# Designing an antibody Fv against a Bacillus NYN domain-containing protein

The target, a NYN domain-containing protein from Bacillus sp. UMB0728: MGGFRMKKRAAILIDEMNAIKQIHKLGIEGINPWKVFFQTVEKIYINKPTDYRFYGAVISKSLDPERNRKRSRFFNRLSRDGIKVKEGFVVLDHKGALVEKGVDVQLSLDLLELSLKGFDEVIVFSADGDLVPAVHRAQRNGTIVKAILSKNVPAGHLSEAVDEIIRLEDVISHIPSDHKSVRQKKIPNNYKECGVA

The starting Fv, with VH and VL each numbered sequentially: VH: QVQLVQSGAEVKKPGASVKLSCKASGYTFTSHFMNWVRQAPGQGLEWIGRINPYTGHRSYAQKFQGRATLTADESTSTAYMELSSLRSEDTAVYFCARVEIEDYTFFIAYWGQGTLVTVSS VL: DIQMTQSPSSLSASVGDRVTITCRASQSIISYLNWYQQKPGKAPKLLIYAASNLASGVPSRFSGSGSGTDFTLTISSLQPEDFATYYCQQSLTVLRTFGQGTKVEIK

Folding the sequences together gives this model.
């Protein structure tokens, strides 16, 4: 007998920057709305009550008030869709380039926290090998950890550490075409929000 | 070269337990999941369970839940499978096998030589 | 557990024949299906991963197709060394499941 499916909880944690880099390598600009992505993964791979968490950074009003406002509106739309938004921040490096901070730490802490709360499984959309220690800690607490990965993006030791891999290509193939936009040379990376293109 | 060397054949009576070992060499033991699969005489392959040797996290097919116990000893690079409350239908060759990955797809590869367990009165 | 059902249970074919083996999952497994070959007295060997990808070192006469619940392994021109038992295996869930096997005998 295959046994009863325990009615426990799962979570999907999306590292926005990492996820978008992987999606772009497939020729897709973005997924609109992100709720469709979460629901596709939940329906096909999980089939139990699932927390949706989205990890992204916001640039300060003092550095770029227009981008700050656009990011805030985007995060508000995610929240209306029932997605818990976890914010990092953007700083300038010594060359004046924008660098995202705090996102990977929050995701790692949340992965551990969820495992301590007895979550059955956690799916992480990230190829960041720095997550491996958090993955191992969650596994020791009895949590199944899966990663969403594209074969076009190396994940280093993360691919060896997780319990399973959900291939991004398979997820994308189940998302209706009207929720996927073809990547164009002038589309900014920050335009993955619904309705705004 | 990856090698998985399993313990020798066992003969047991119904109701007894057996503990099989699988010594790994030629790779980093804790970097790959270990699976256990059995095959009764003239029958097909049957998946028993798997263990993460680094974390000790393990999963079992429902049929074996409560009877099978998978463990791993990182210091000796050895995986173990214990099966309790043996019955005649547990007579089989038991394999350990290392999980591999290709194009982000897991599959069972690098099989040990197998250990025959015979359960008879 | 996800049940995997192979068909046929056995078959006999001549060298040079096209051989087709099917595998059905009790629920969609997308393309998370592997095919293995096992010769008598030997451990299984991977042939196909992810439904259709040929494993390294496997002859090109082997191919896999399908998605969802229905999958096929094809041997385009059977050779004497292909006498073996073939197994499908789902890898969608942590709890792996094998099909019952298909024995291929050379006439």
């Amino acid at each position: 007998m295959g046994g009863f499916r325990m009615k426990k909880r799962a979570a999907i944690l999306i590292d926005e920057m990492n996820a978008i880099k992987q999606i772009h390598k497939l020729g897709i600009e973005g997924i609109n709305p992100w709720k469709v992505f979460f629901q596709t993964v939940e329906k096909i791979y999980i089939n139990k009550p699932t927390d949706y968490r989205f990890y992204g950074a916001v640039i300060s009003k003092s550095l770029d008030p227009e981008r700050n406002r656009k990011r805030s509106r985007f995060f508000n739309r995610l929240s209306r869709d029932g997605i818990k938004v976890k914010e990092g921040f953007v700083v300038l490096d010594h060359k004046g380039a924008l660098v995202e901070k705090g996102v990977d730490v929050q995701l790692s802490l949340d992965l551990l926290e969820l495992s301590l709360k007895g979550f059955d499984e956690v799916i992480v959309f990230s190829a960041d090998g720095d997550l491996v220690p958090a993955v191992h800690r969650a596994q020791r607490n009895g949590t199944i950890v899966k990663a969403i990965l594209s074969k076009n993006v190396p994940a280093g030791h993360l691919s060896e550490a997780v319990d399973e891999i959900i291939r991004l290509e398979d997820v994308i193939s189940h998302i209706p075409s009207d929720h996927k936009s073809v990547r164009q040379k002038k589309i900014p990376n920050n335009y993955k929000e619904c309705g705004v293109a | 070269q990856v090698q998985l060397v399993q313990s020798g054949a066992e003969v047991k009576k119904p109701g007894a337990s057996v503990k099989l070992s699988c010594k790994a060499s030629g790779y980093t033991f804790t970097s790959h999941f270990m699976n256990w699969v059995r095959q009764a005489p003239g029958q097909g392959l049957e998946w028993i369970g798997r263990i993460n040797p680094y974390t000790g996290h393990r999963s079992y097919a429902q049929k074996f839940q409560g009877r099978a116990t998978l463990t791993a000893d990182e210091s000796t690079s050895t995986a173990y499978m214990e099966l309790s409350s043996l019955r005649s239908e547990d007579t089989a060759v038991y394999f350990c096998a290392r999980v591999e990955i290709e194009d982000y797809t897991f599959f069972i590869a690098y099989w040990g030589q197998g250990t025959l367990v015979t359960v008879s009165s | 557990d996800i049940q995997m059902t192979q068909s046929p249970s056995s078959l006999s074919a001549s060298v040079g024949d096209r051989v087709t083996i099917t595998c059905r999952a009790s629920q969609s497994i997308i393309s998370y299906l592997n095919w293995y070959q096992q010769k008598p007295g030997k451990a299984p060997k991977l042939l196909i991963y992810a439904a259709s990808n040929l494993a390294s070192g496997v002859p090109s006469r082997f191919s896999g197709s399908g998605s969802g619940t229905d999958f096929t392994l094809t041997i385009s021109s059977l050779q004497p060394e292909d006498f073996a038992t073939y197994y499908c295996q789902q890898s969608l869930t942590v709890l792996r499941t094998f099909g019952q096997g298909t024995k291929v005998e050379i006439k």

All structures and binding changes here are computed by a model, and none is measured.

## The VH CDR3 loop

What happens when the starting design takes VH I101L and VH F106K? Predicted binding is improved. VH F106 lay against target D163, E164 and I165, whereas the lysine hydrogen-bonds to the backbone of target S159, E160 and V162. VH L101 keeps target S159 and trades I165 for E160, while VH T105 and VL S31 lose hydrogen bonds to target R167. An amine suits backbone carbonyls at a helix end, which may explain the gain, though neither mutation is tested alone. This candidate becomes the reference, the design to beat.

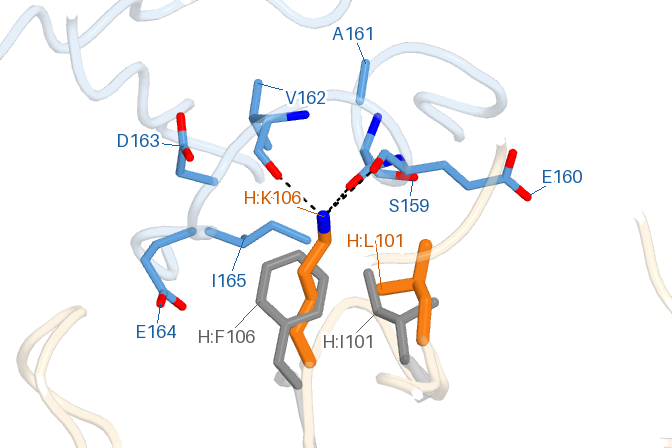
VH F106K and I101L beside target S159 to I165, with old side chains gray, new ones orange and target residues blue. The close-ups each come from a single predicted structure, whose polar contacts are dashed; the text goes by what most predictions agree on, which may be fewer bonds.

How do VH Y104Q and VL R96H fare? The candidate scores below the reference. The glutamine finds hydrogen bonds to target S150, V153 and S159, but gives up the tyrosine's contacts with R167 and E169. VL H96 reduces a salt bridge with target E164 to a hydrogen bond. The new polar contacts may not repay the lost ring and charge.

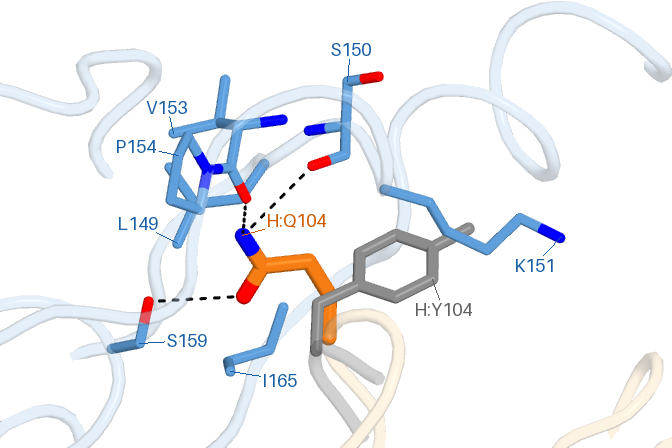
VH Y104Q with target L149, S150, K151, V153 and S159.

## Around VH CDR2

What about VH R50P, N52K and Y54K together? They are expected to hurt. The proline loses the salt bridge to target D163, and VH K52 swaps a hydrogen bond to target Q139 for one to the A161 backbone. VH K54 still touches target H136 but loses the backbone hydrogen bond to R140. Any of these losses could contribute, as could the constraint proline places on the chain.

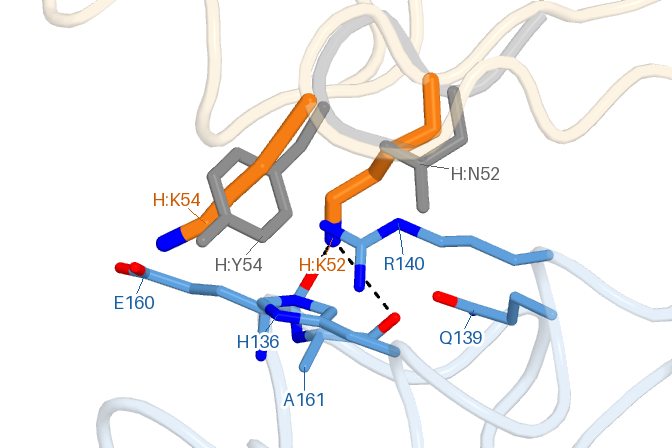
VH Y54K and N52K with target H136, Q139, R140 and A161.

Do VH S31K and Y54S make a difference? Predicted binding is essentially unchanged. VH residue 31 only grazes the target near E160, before and after. VH S54 gives up contact with target H136 but retains the backbone hydrogen bond to R140, suggesting that the ring is dispensable.

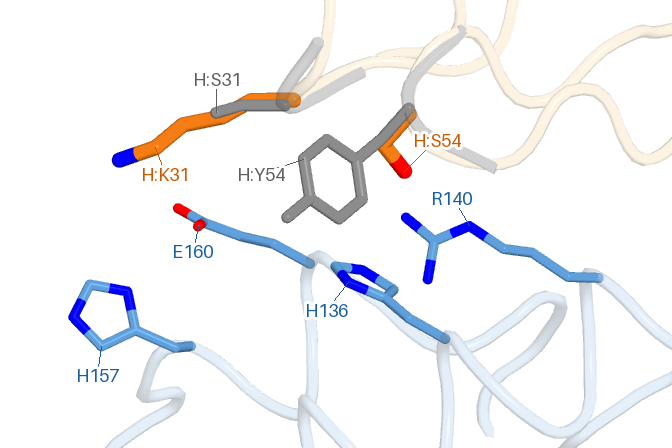
VH Y54S and S31K with target H136, R140, H157 and E160.

Where do VH H57N and VL R96Y leave us? The candidate scores about level with the reference. The asparagine keeps target Q139 but loses G142 and I144. VL Y96 replaces the salt bridge to target E164 with a hydrogen bond and packing, so a charge here may not be essential.

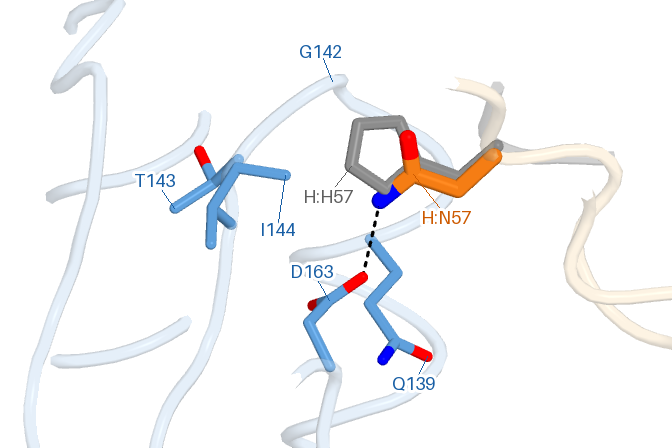
VH H57N with target Q139, G142 and I144.

What follows from VH R50S, VH T55N and VL A50G? Predicted binding hardly moves. VH S50 loses the salt bridge to target D163, but VH H57 gains a hydrogen bond to that residue. VH N55 exchanges packing on target H136, Q139 and R140 for hydrogen bonds to the first two, and VL G50 sheds only a faint contact with target R167. Gains and losses plausibly cancel.

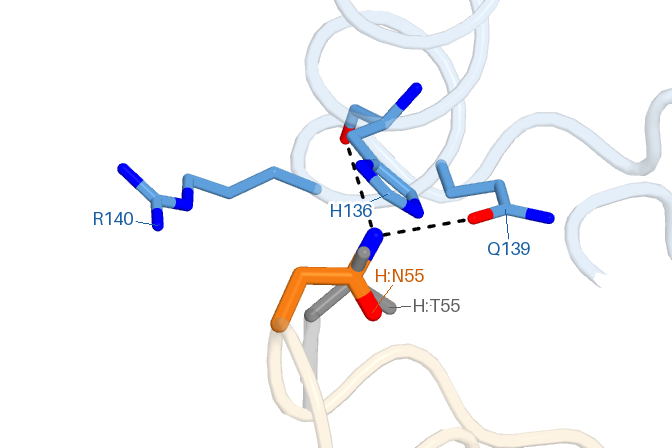
VH T55N with target H136, Q139 and R140.

## VL CDR1 and the surface around target Y45

The reference still carries only the first two mutations, so what do VH N52E, VL S31D and VL Y32H add up to? Predicted binding is greatly reduced. VL Y32 packed against target Y45 and R167 and hydrogen-bonded to Y45, D170 and the R167 backbone; histidine scarcely reaches the surface. VL D31 gains a salt bridge to target R167 but sits near the like charge of D170. VH E52 also loses the hydrogen bond to target Q139, leaving several possible causes.

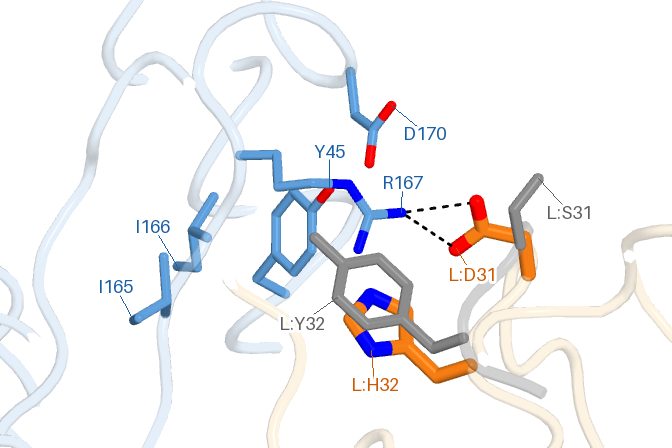
VL Y32H and S31D with target Y45, R167 and D170.

And VH R50H with VL Y32K? This candidate scores far below the reference. The lysine replaces the tyrosine's whole network with a hydrogen bond to the target I165 backbone, and VH H50 only brushes target D163. Since an earlier candidate lost that salt bridge at little net cost, VL Y32K is the likelier cause.

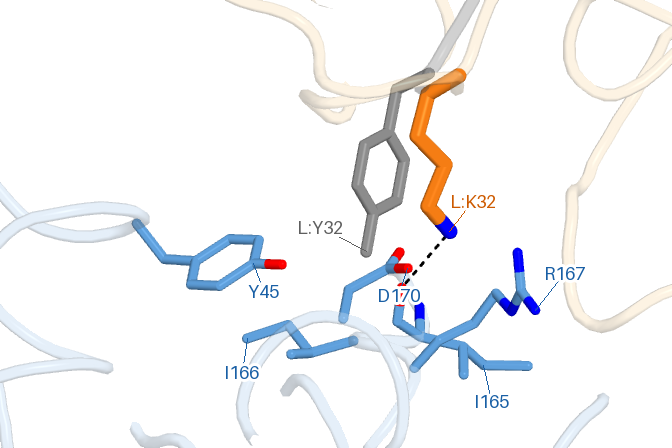
VL Y32K with target Y45, I165, R167 and D170.

How does the model judge VH F33Y, VH H57G and VL Y32R? They are expected to hurt badly. VH Y33 adds hydrogen bonds to target Q139 and D163, while VH G57 gives up nearly all the histidine's packing. VL R32 reaches target E164 and the I165 backbone but abandons Y45, R167 and D170. Even a new salt bridge appears unable to offset these losses.

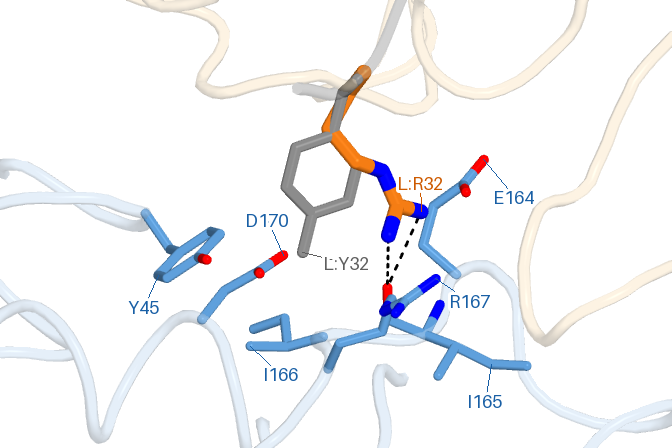
VL Y32R with target Y45, E164, I165, R167 and D170.

What if we try VL Y32W and R96K? Predicted binding is sharply reduced. VL K96 preserves the salt bridge to target E164, which points to the tryptophan. It rests on target R167 but loses Y45 and all the tyrosine's hydrogen bonds, and VL I30 loses target D170. Aromatic character alone seems insufficient: the site probably needs tyrosine's shape and hydroxyl.

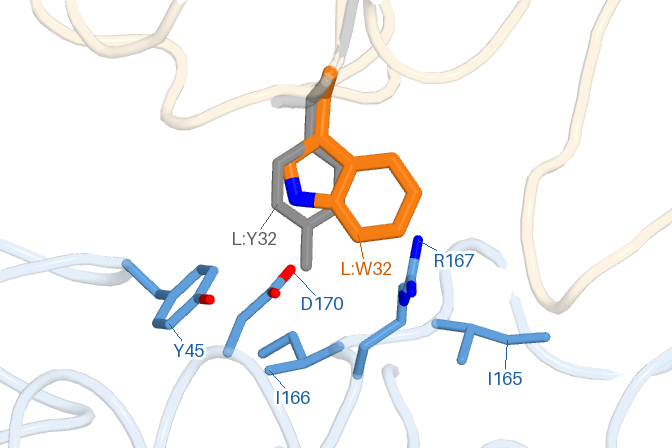
VL Y32W with target Y45, R167 and D170.

## VH CDR2 and the helix bearing target Q139

What comes of VH Y54K, H57A and R58T? The candidate scores above the reference and replaces it. VH K54 keeps both the contact with target H136 and the backbone hydrogen bond to R140. VH A57 retains target Q139 but loses G142 and I144, and VH residue 58 has no lasting contact in either form. The contacts do not explain this gain.

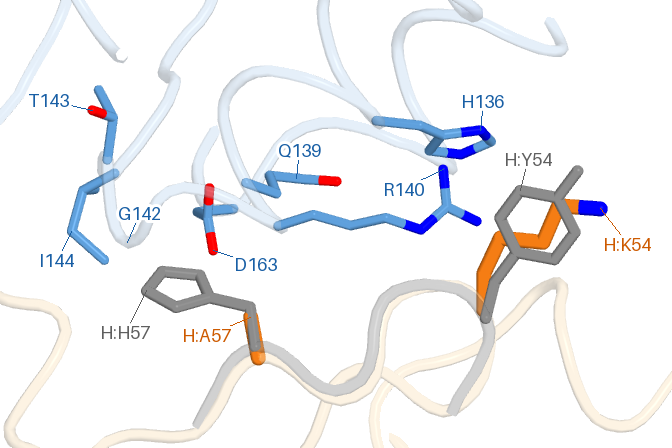
VH H57A and Y54K with target H136, Q139, R140, G142 and I144.

On this new reference, what do VH N52H and A57Q do? Predicted binding is reduced. VH Q57 adds a hydrogen bond to the target T143 backbone, but VH H52 loses the one to Q139, and VH K54 now lies near the like charge of target R140. All three replacements of VH N52 break its bond and occur in lower-scoring candidates, hinting that the short amide fits best.

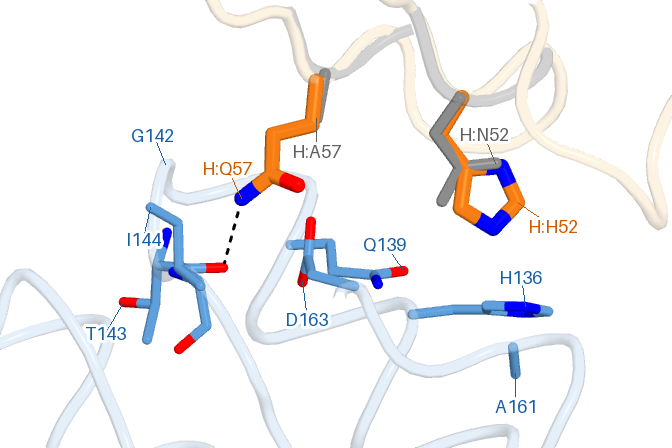
VH A57Q and N52H with target H136, Q139, T143 and A161.

## The CDR3 loops and their neighbors

How about VH E102K with VL L92F? The pair is expected to help, and the candidate becomes the reference. VL L92 touched only target Y45, while phenylalanine also covers I44, which VL I30 releases. A broader ring plausibly suits this hydrophobic patch. VH residue 102 makes no persistent contact before or after, though its charge reversal could contribute from a distance.

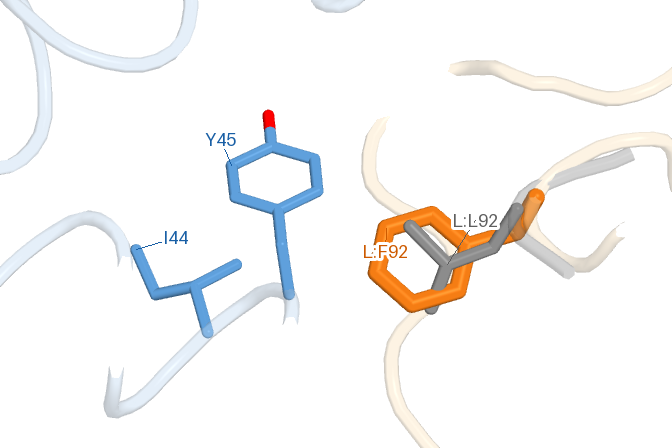
VL L92F with target I44 and Y45.

What is the effect of VH T55I, A57Q and Y104I? Predicted binding stays about the same, so the reference stands. VH I55 touches the same residues as the threonine, and VH Q57 adds hydrogen bonds to the target Q139 and T143 backbone. VH I104 keeps target S150 and K151 and gains R167, but loses L149, I165 and the tyrosine's hydrogen bonds to V153 and A155. VH K54 also loses its bond to target R140. The changes may offset one another.

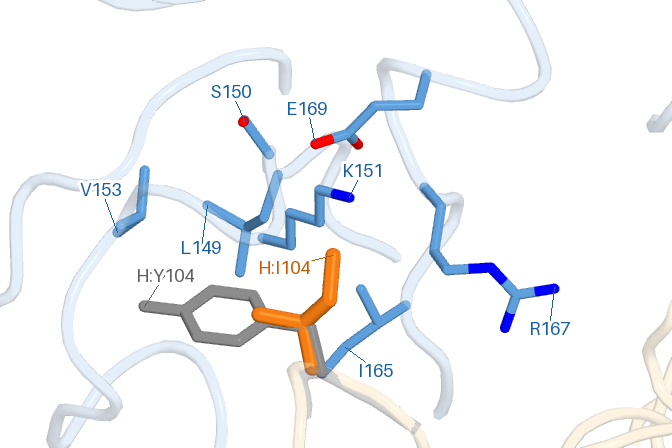
VH Y104I with target L149, S150, K151, V153, I165 and R167.

## What the target asks of a binder

The best design carries VH Y54K, H57A, R58T, I101L, E102K and F106K with VL L92F. It scores far above the start, with a confidently predicted interface.

Its sequence: VH: QVQLVQSGAEVKKPGASVKLSCKASGYTFTSHFMNWVRQAPGQGLEWIGRINPKTGATSYAQKFQGRATLTADESTSTAYMELSSLRSEDTAVYFCARVELKDYTKFIAYWGQGTLVTVSS VL: DIQMTQSPSSLSASVGDRVTITCRASQSIISYLNWYQQKPGKAPKLLIYAASNLASGVPSRFSGSGSGTDFTLTISSLQPEDFATYYCQQSFTVLRTFGQGTKVEIK

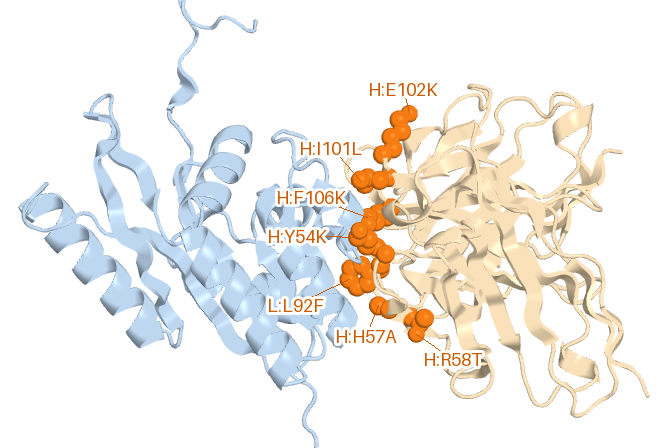
The final complex, with the target pale blue, the binder pale orange and side chains that differ from the start as orange spheres.

The predictions most clearly favor tyrosine at VL 32, packing on target Y45 and R167 and hydrogen-bonding to D170 and the R167 backbone. They also favor, though only in combinations, an aromatic ring at VL 92 over target I44 and Y45, and lysine at VH 106 facing the S159, E160 and V162 backbone, with leucine at VH 101 alongside.

The best model keeps asparagine at VH 52 for target Q139, and arginines at VH 50 and VL 96 for target D163 and E164, although each arginine can be replaced at no clear cost in some combination. VH 104 covers target L149 to K151 with tyrosine, and isoleucine may also serve. VH 54, 55 and 57 appear tolerant of varied side chains.

Above all, the predictions argue against replacing VL Y32, even with another aromatic residue. More tentatively, they disfavor larger or charged residues at VH 52, and trading well-fitted packing for extra hydrogen bonds.